# Nanobody design against an SseB N-terminal domain protein from Leucobacter komagatae

The site on this SseB N-terminal domain-containing protein mixes nonpolar side chains with charged residues and exposed backbone, spread over strands and loops. A binder has to cover the greasy parts without leaving polar groups buried and unpaired.

Target sequence: MIPPVLYLPMRMSDDGTSGADLRELPDGRRALLAYTALDRLALQCGEEQPWSLVGIEALAELKSEHKFDVVAFDPEIAPQLRVGGKLL

Starting nanobody (VHH): EVKLVESGGGLVQPGGSLRLSCAASGSISSFLAIGWYRQTPGKQRDLVADILGIFNKNYGDSVKGRFTISRDNTKNTVYLQMNSLKPEDTAVYYCYGWSVSDTEYWGQGTQVTVSS

Modelled complex:
């Protein structure tokens, strides 16, 4: 069961703005990384990983506006992909 | 380097079933996406099914309701159960994996042929 809110790891852009971590799959779909609990985000992305809360209804609105194509729920992250307590 | 090896392809009559397996040489638990594409001669590869993160399963429109993707992380294997097969499902089926580091992993392909 998906909870009413999700934890999104955030990335800092080169221009100093932050946004949700989106990863482009080989077929061009943009995948939004999302965690169902904060402790899972901290475990997988790192204790220093910036994050934001988003409600399911707000996420559905972003999907309808084509801000992402698919969601990867609770992805497991290999340790070498974390640097400084954050996702690379 | 993780290598992906497909098995379970073959010749089947329309309406039949097949189960494809994709064995990985290493851990698949950290793949952002893992699943199946298929390709017919002269065409681009089409998404059949994949799993994003732990549980988000996605299917191509032409296979919804007939195919089921699953995985067993303890065996580093992903499966595709194909039911109610049709001649248009004839293709080479490729296992694929994709990691957060932008690394793509592709198997060699297994042929599925559906003909009367």
């Amino acid at each position: 069961m998906i909870p009413p809110v999700l934890y999104l790891p955030m990335r800092m852009s080169d221009d100093g703005t932050s946004g949700a971590d989106l990863r482009e799959l080989p077929d061009g779909r943009r995948a939004l990384l999302a965690y169902t609990a904060l402790d899972r985000l901290a475990l997988q992305c790192g204790e220093e990983q910036p994050w934001s809360l988003v409600g399911i209804e707000a996420l559905a609105e972003l999907k309808s506006e084509h801000k992402f194509d698919v969601v990867a729920f609770d992805p497991e992250i290999a340790p070498q992909l974390r640097v400084g307590g954050k996702l690379l | 380097e993780v290598k992906l090896v497909e098995s379970g392809g073959g010749l089947v009559q329309p309406g039949g079933s097949l189960r494809l397996s994709c064995a990985a040489s290493g851990s698949i638990s950290s793949f952002l996406a893992i699943g199946w594409y298929r390709q017919t001669p002269g065409k681009q590869r089409d998404l059949v099914a994949d799993i994003l993160g732990i549980f988000n399963k996605n299917y191509g429109d032409s296979v919804k309701g007939r195919f089921t993707i699953s995985r067993d992380n303890t065996k580093n294997t992903v499966y595709l159960q194909m039911n109610s097969l049709k001649p248009e499902d004839t293709a080479v089926y490729y296992c694929y994996g994709w990691s957060v580091s932008d690394t793509e992993y592709w198997g060699q392909g297994t042929q599925v042929t559906v003909s009367s």

Residues are numbered sequentially along each chain, not by an antibody scheme. All structures and outcomes were computed, and none was measured experimentally.

In the starting model, the binder's CDR1 lay against the target's Leu33 and the stretch from Ala72 to Ala78. CDR2 met Arg29 and the target strand from Val70 to Phe73, while CDR3 covered target residues Arg23 to Pro26. The binder's framework Tyr37 hydrogen-bonded to target Asp27. Each round altered the running best, initially this design.

Round 1. Ser29His+Phe55Pro+Asn56His gave a poorer predicted binder. The binder's Ser29 had hydrogen-bonded to target Glu76, and its Asn56 to the backbone of target Val71. The variant could not be placed reliably, so its contacts were unknown. Histidine may have suited neither bond, and proline may have distorted CDR2.

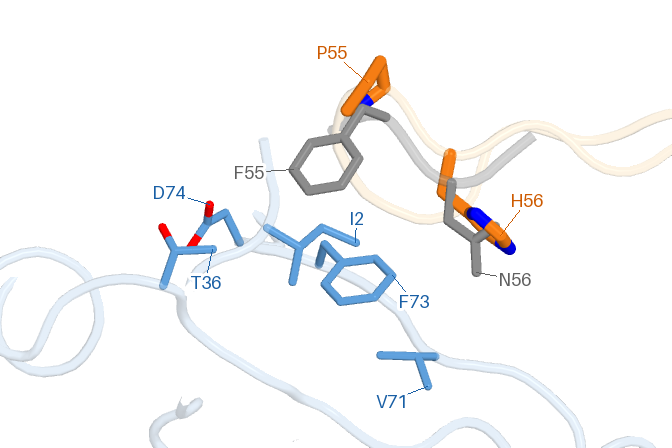
Asn56His and Phe55Pro near target Val71, Phe73 and Asp74, with old side chains gray, new ones orange and target residues blue. In every panel, a dashed line is a polar contact in that particular model; the discussion ignores those that don't recur across predictions.

Round 2. Ser29Lys+Leu32Trp+Tyr96Trp was predicted to be damaging, and no dependable complex emerged. The binder's Leu32 had nestled among the target's Arg23, Leu33, Ala72 and Pro75, where an indole was plausibly too large. Its Tyr96 had only grazed the target.

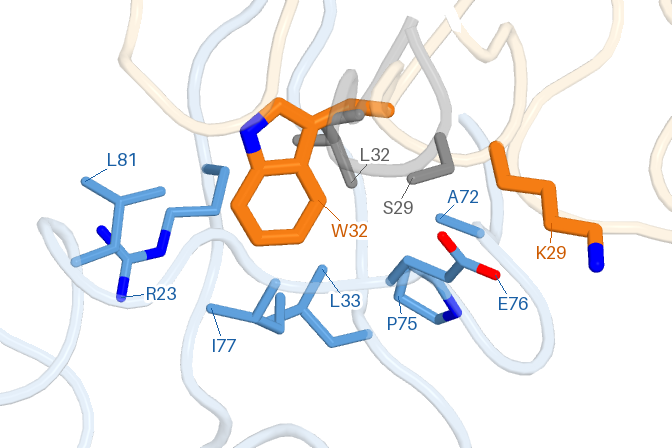
Leu32Trp and Ser29Lys near target Arg23, Leu33, Pro75 and Glu76.

Round 3. With Ser29Lys+Leu32Tyr+Ala33Leu, the nanobody was again a poorer predicted binder, with an uncertain placement. Another ring had displaced the binder's Leu32, and its neighbor Ala33, which had brushed target Leu25, had grown too. Crowding was possible, though the shared lysine could not be excluded here.

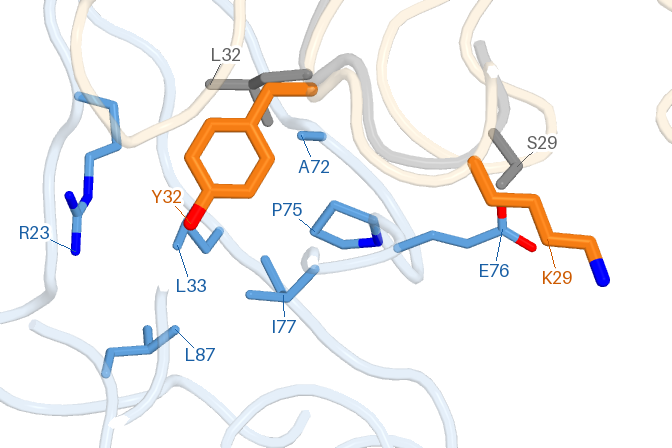
Leu32Tyr and Ser29Lys near target Leu33, Ala72, Pro75 and Glu76.

Round 4. Phe55Tyr+Val100Trp was predicted to be damaging. The binder's Val100 had rested on target Ile77 and Leu87 while its backbone bonded to target Arg23. Tryptophan may have upset that arrangement, but no trustworthy model showed how.

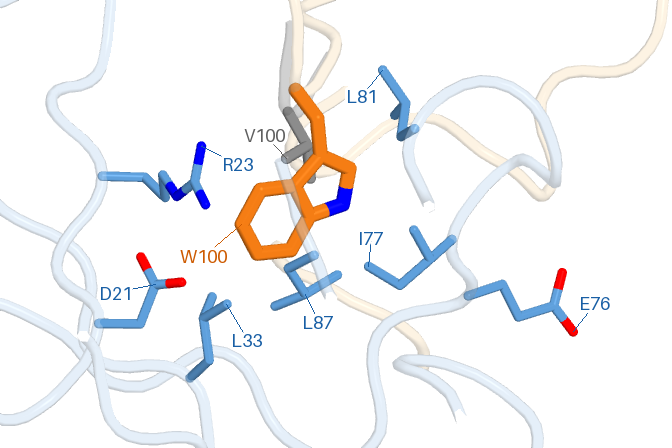
Val100Trp near target Arg23, Ile77, Leu81 and Leu87.

Round 5. A poorer predicted binder also came from Asn56Asp+Val100Thr, whose orientation was unresolved. Both replacements preserved shape but changed chemistry. Aspartate lacks the amide donor that probably served the target's Val71 backbone, and threonine would bring a hydroxyl to nonpolar target Ile77.

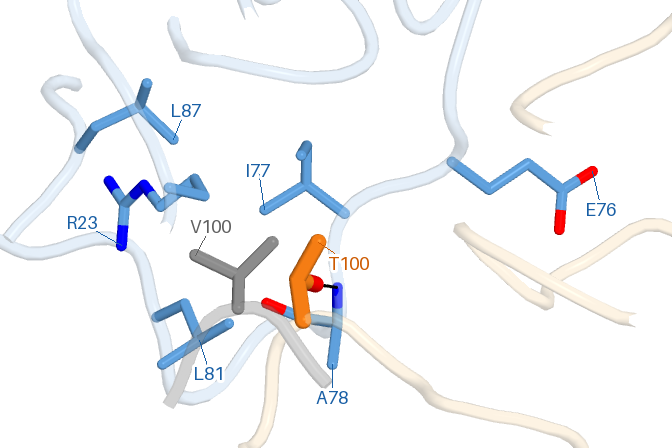
Val100Thr near target Arg23, Ile77 and Leu87.

Round 6. Asp50Glu+Gly53Met+Tyr96Ile was predicted to be damaging and yielded no credible complex. The binder's Asp50 had formed a salt bridge with target Arg29, and glutamate kept the charge but altered its reach. Methionine also added bulk where the binder's Gly53 had skimmed target Ala72, Phe73 and Pro75.

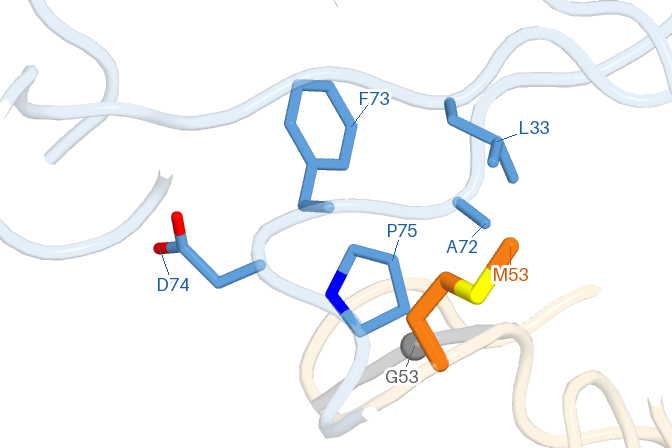
Gly53Met near target Ala72, Phe73 and Pro75, with the variant laid onto the earlier pose.

Round 7. Leu52Ser+Ser101Pro made a poorer predicted binder that could not be positioned with confidence. The binder's Leu52 had covered the target's Leu25, Val70 and Ala72, a nonpolar patch that serine would cover badly. Proline may separately have strained CDR3.

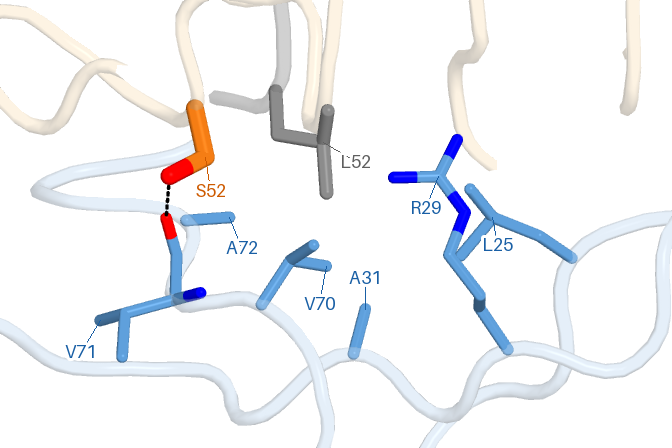
Leu52Ser near target Leu25, Val70 and Ala72.

Round 8. The combination Leu52Ser+Gly53Leu was predicted to be damaging, again without a reliable model. It removed the same nonpolar cover and put a large side chain in place of the neighboring glycine. Moving the leucine one position along CDR2 apparently did not compensate.

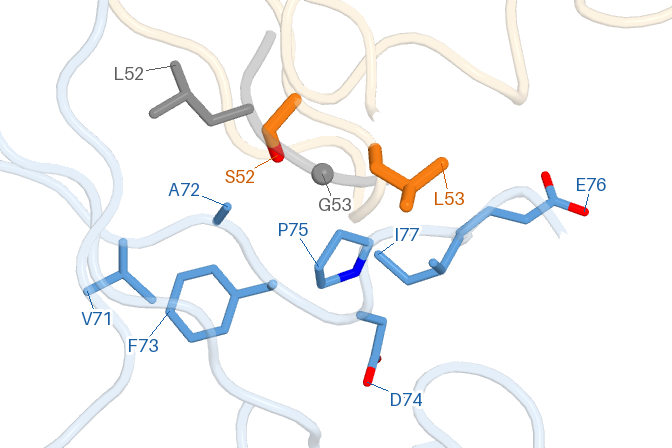
Leu52Ser and Gly53Leu near target Val71, Ala72 and Phe73, with the variant laid onto the earlier pose.

Round 9. Leu52Val+Asp102Gly produced a better predicted binder and became the running best. The binder's Val52 gave up target Leu25 but still covered Val70 and Ala72, suggesting that nonpolar character mattered more than length. Binder position 102 made no lasting contact before or after, so the contacts did not explain the gain.

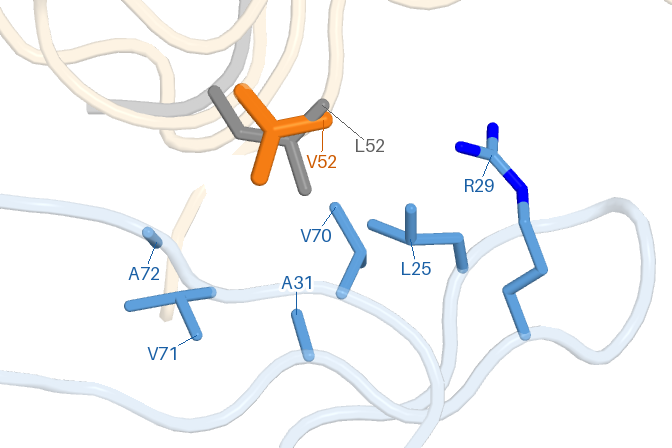
Leu52Val near target Leu25, Val70 and Ala72.

Round 10. Ser29Asn+Ser30Thr+Trp98Tyr was predicted to be strongly advantageous, and all three replacements were carried forward. The binder's Thr30 pressed against target Glu76 and Ala78, which serine had only grazed in the running best, perhaps thanks to its extra methyl. Tyr98 matched tryptophan in lying along target Glu24, Leu25 and Pro26 and bonding to the Glu24 backbone. The binder's Trp106 also reached Pro26. The gain came even though binder position 29 lost its hydrogen bond to Glu76.

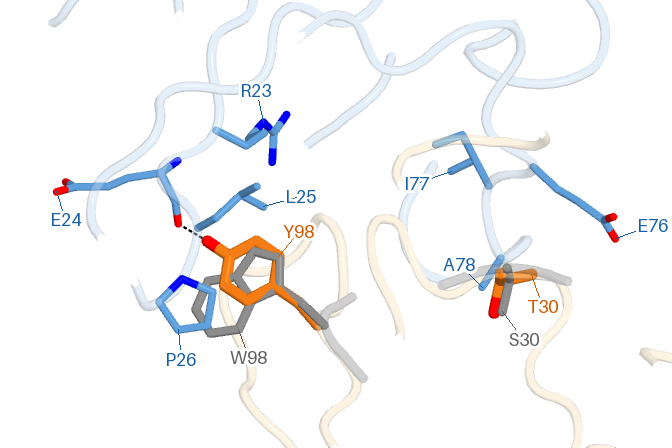
Trp98Tyr and Ser30Thr near target Glu24, Leu25, Pro26, Glu76 and Ala78.

Round 11. Gly53Asn+Tyr96Gly+Glu104Val was a poorer predicted binder than the running best. The binder's Asn53 bonded to the target's Val71 backbone and touched Phe73, and CDR1 gained hydrogen bonds to target Glu76. However, binder positions 96 and 104 both left target Pro26, while Thr30 lost its packing and Leu32 lost target Ala72. The added bonds seemingly did not repay the lost surface contact.

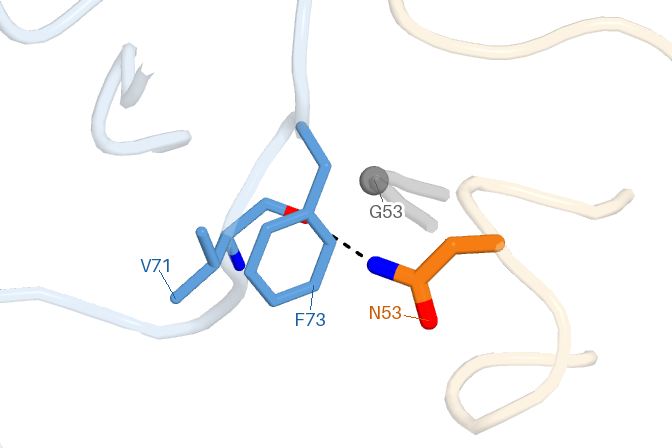
Gly53Asn near target Val71 and Phe73, with the old binder laid onto the new pose.

Round 12. Thr30Lys+Val100Tyr+Glu104Ile was predicted to be severely damaging. The binder's Tyr100 kept the backbone bond to target Arg23 but reached onto target Leu33 and Pro75. The binder's Leu32 lost both of those residues and Ala72, as though the ring had evicted it. Lys30 retained target Ala78 but not Glu76, and Ile104 still touched target Pro26.

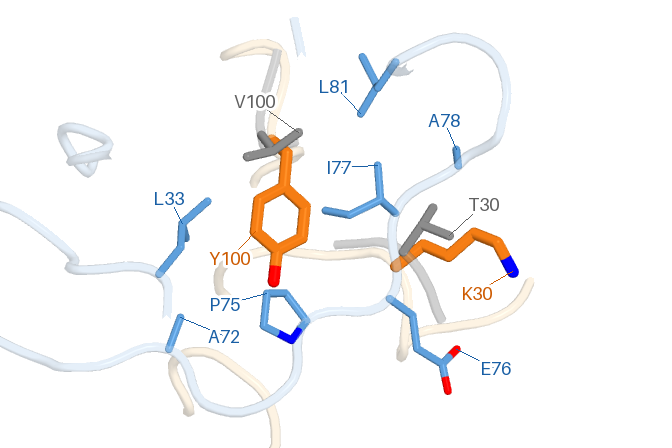
Val100Tyr and Thr30Lys near target Leu33, Pro75, Ile77 and Ala78.

Round 13. A far poorer predicted binder resulted from Leu32Val+Ile54Val+Asn56Trp, which had no dependable placement. Valine may have been too short to span the target residues around the binder's Leu32. Tryptophan removed the amide that had bonded to target Val71, and binder position 54, whose backbone had paired with target Phe73, lost a carbon.

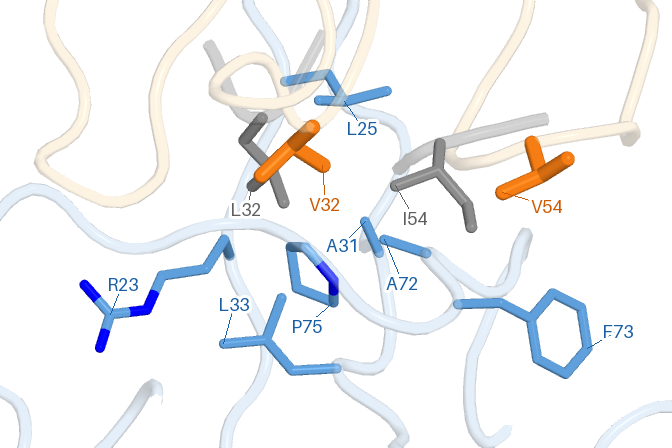
Leu32Val and Ile54Val near target Leu33, Ala72, Phe73 and Pro75.

Round 14. Asn29Lys+Ile54Thr+Tyr98Phe was predicted to be advantageous and became the running best. The binder's Thr54 kept the backbone pairing with target Phe73 and added hydrogen bonds to the backbone of Phe73 and Asp74, which isoleucine's side chain could not make. Phe98 lost the bond to target Glu24 but kept its packing, so the ring appeared to be what mattered. Lys29 only brushed target Glu76. Elsewhere, the binder's Tyr37 gained a bond to target Asp27, and its Asn56 met Phe73.

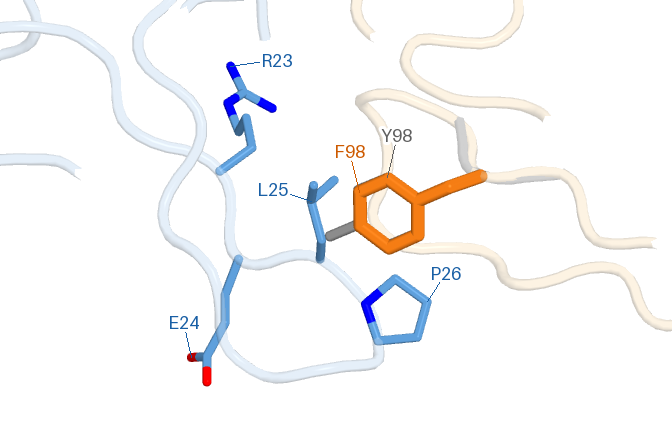
Tyr98Phe near target Glu24, Leu25 and Pro26.

Round 15. Leu32Met+Phe98Tyr+Val100Phe gave a poorer predicted binder. Echoing round 12, the binder's Phe100 occupied target Leu33 and Pro75, while Met32 touched only target Arg23 and Leu25. The backbone bond from binder position 100 to Arg23 disappeared, and the framework lost contacts with target Asp27 and Pro26. Tyr98 restored the bond to target Glu24, which did not rescue the variant.

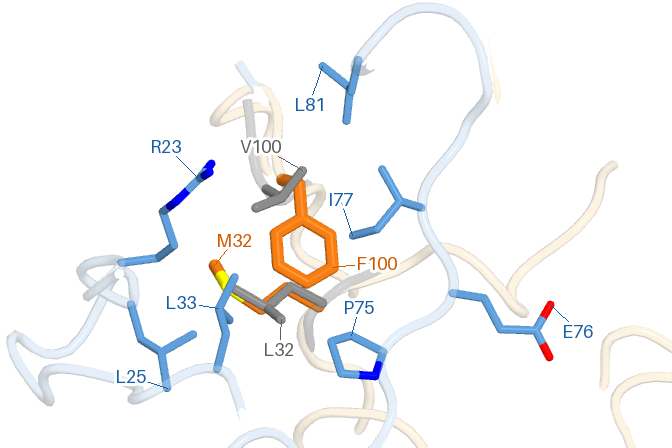
Val100Phe and Leu32Met near target Arg23, Leu25, Leu33 and Pro75.

Round 16. Phe55Tyr+Tyr96Ser+Ser99Arg was predicted to be tolerated, leaving the running best unchanged. The binder's Tyr55 stayed on target Ile2 and Phe73 and added a hydrogen bond to Asp74. Ser96 largely withdrew from target Pro26, Arg99 made little contact, and the binder's Tyr37 lost its bonds to target Asp27. Gains and losses may have cancelled.

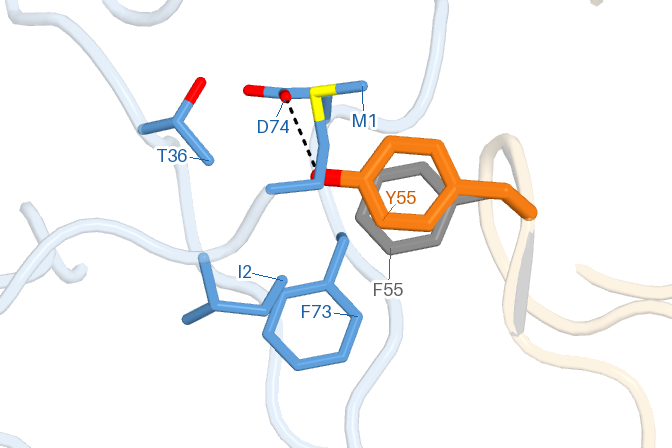
Phe55Tyr near target Ile2, Phe73 and Asp74.

Round 17. Asp50Asn+Tyr96Phe was predicted to be highly damaging, with no credible complex. Asparagine removed the charge that had paired with target Arg29, whereas phenylalanine preserved the ring that had met target Pro26. Since binder position 96 had just accepted serine, the salt bridge was the likelier cause.

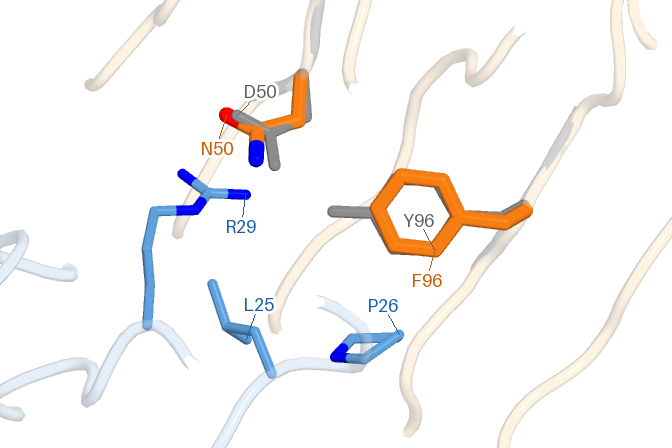
Tyr96Phe and Asp50Asn near target Leu25, Pro26 and Arg29, with the variant laid onto the earlier pose.

Round 18. Asp50Ala+Phe55Ala+Ser101Ala made a far poorer predicted binder whose placement was uncertain. It removed the partner of target Arg29 and the ring on target Ile2 and Phe73, and trimmed the serine beside target Leu81. The result fitted a need for the salt bridge without isolating it.

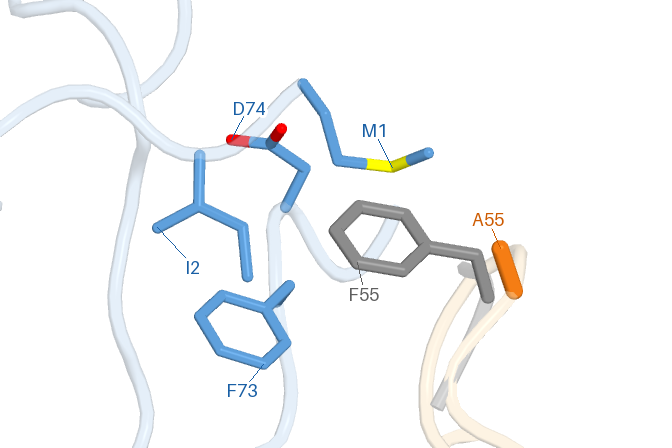
Phe55Ala near target Ile2, Phe73 and Asp74, with the variant laid onto the earlier pose.

The best design overall came from round 14 and differed from the start by Ser29Lys+Ser30Thr+Leu52Val+Ile54Thr+Trp98Phe+Asp102Gly. It was a far better predicted binder, with a confidently modelled interface.

Final sequence: EVKLVESGGGLVQPGGSLRLSCAASGSIKTFLAIGWYRQTPGKQRDLVADIVGTFNKNYGDSVKGRFTISRDNTKNTVYLQMNSLKPEDTAVYYCYGFSVSGTEYWGQGTQVTVSS

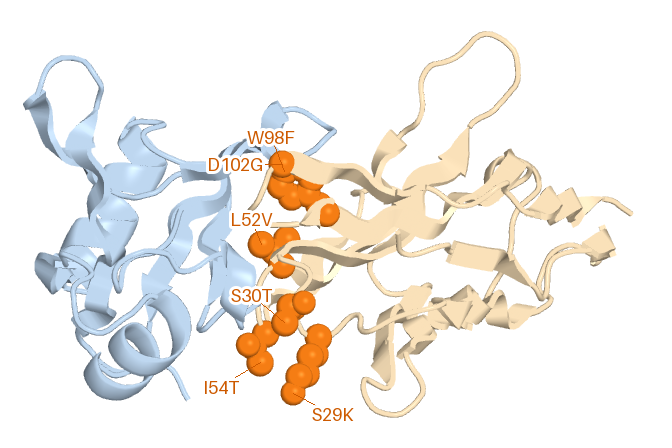
The final complex, with the target pale blue, the binder pale orange and side chains that differ from the start as orange spheres.

Because replacements always came in groups, the preferences at single positions are inferences. The predictions favored a binder with Leu32 against target Leu33, Ala72 and Pro75, a compact nonpolar Val100 near target Arg23, and an aliphatic residue at 52 over target Val70 and Ala72. They favored a ring at binder position 98 along target Glu24 to Pro26, another at 55 on target Ile2 and Phe73, and Thr30 against target Glu76 and Ala78. The preferred polar contacts joined the binder's Asp50 to target Arg29, its Tyr37 to target Asp27, and its Thr54 and Asn56 to the target backbone from Val71 to Asp74. The predictions argued against rings at binder positions 32 and 100, serine at 52, any side chain tried at 53, replacing Asp50 or Asn56, and giving up packing to gain hydrogen bonds.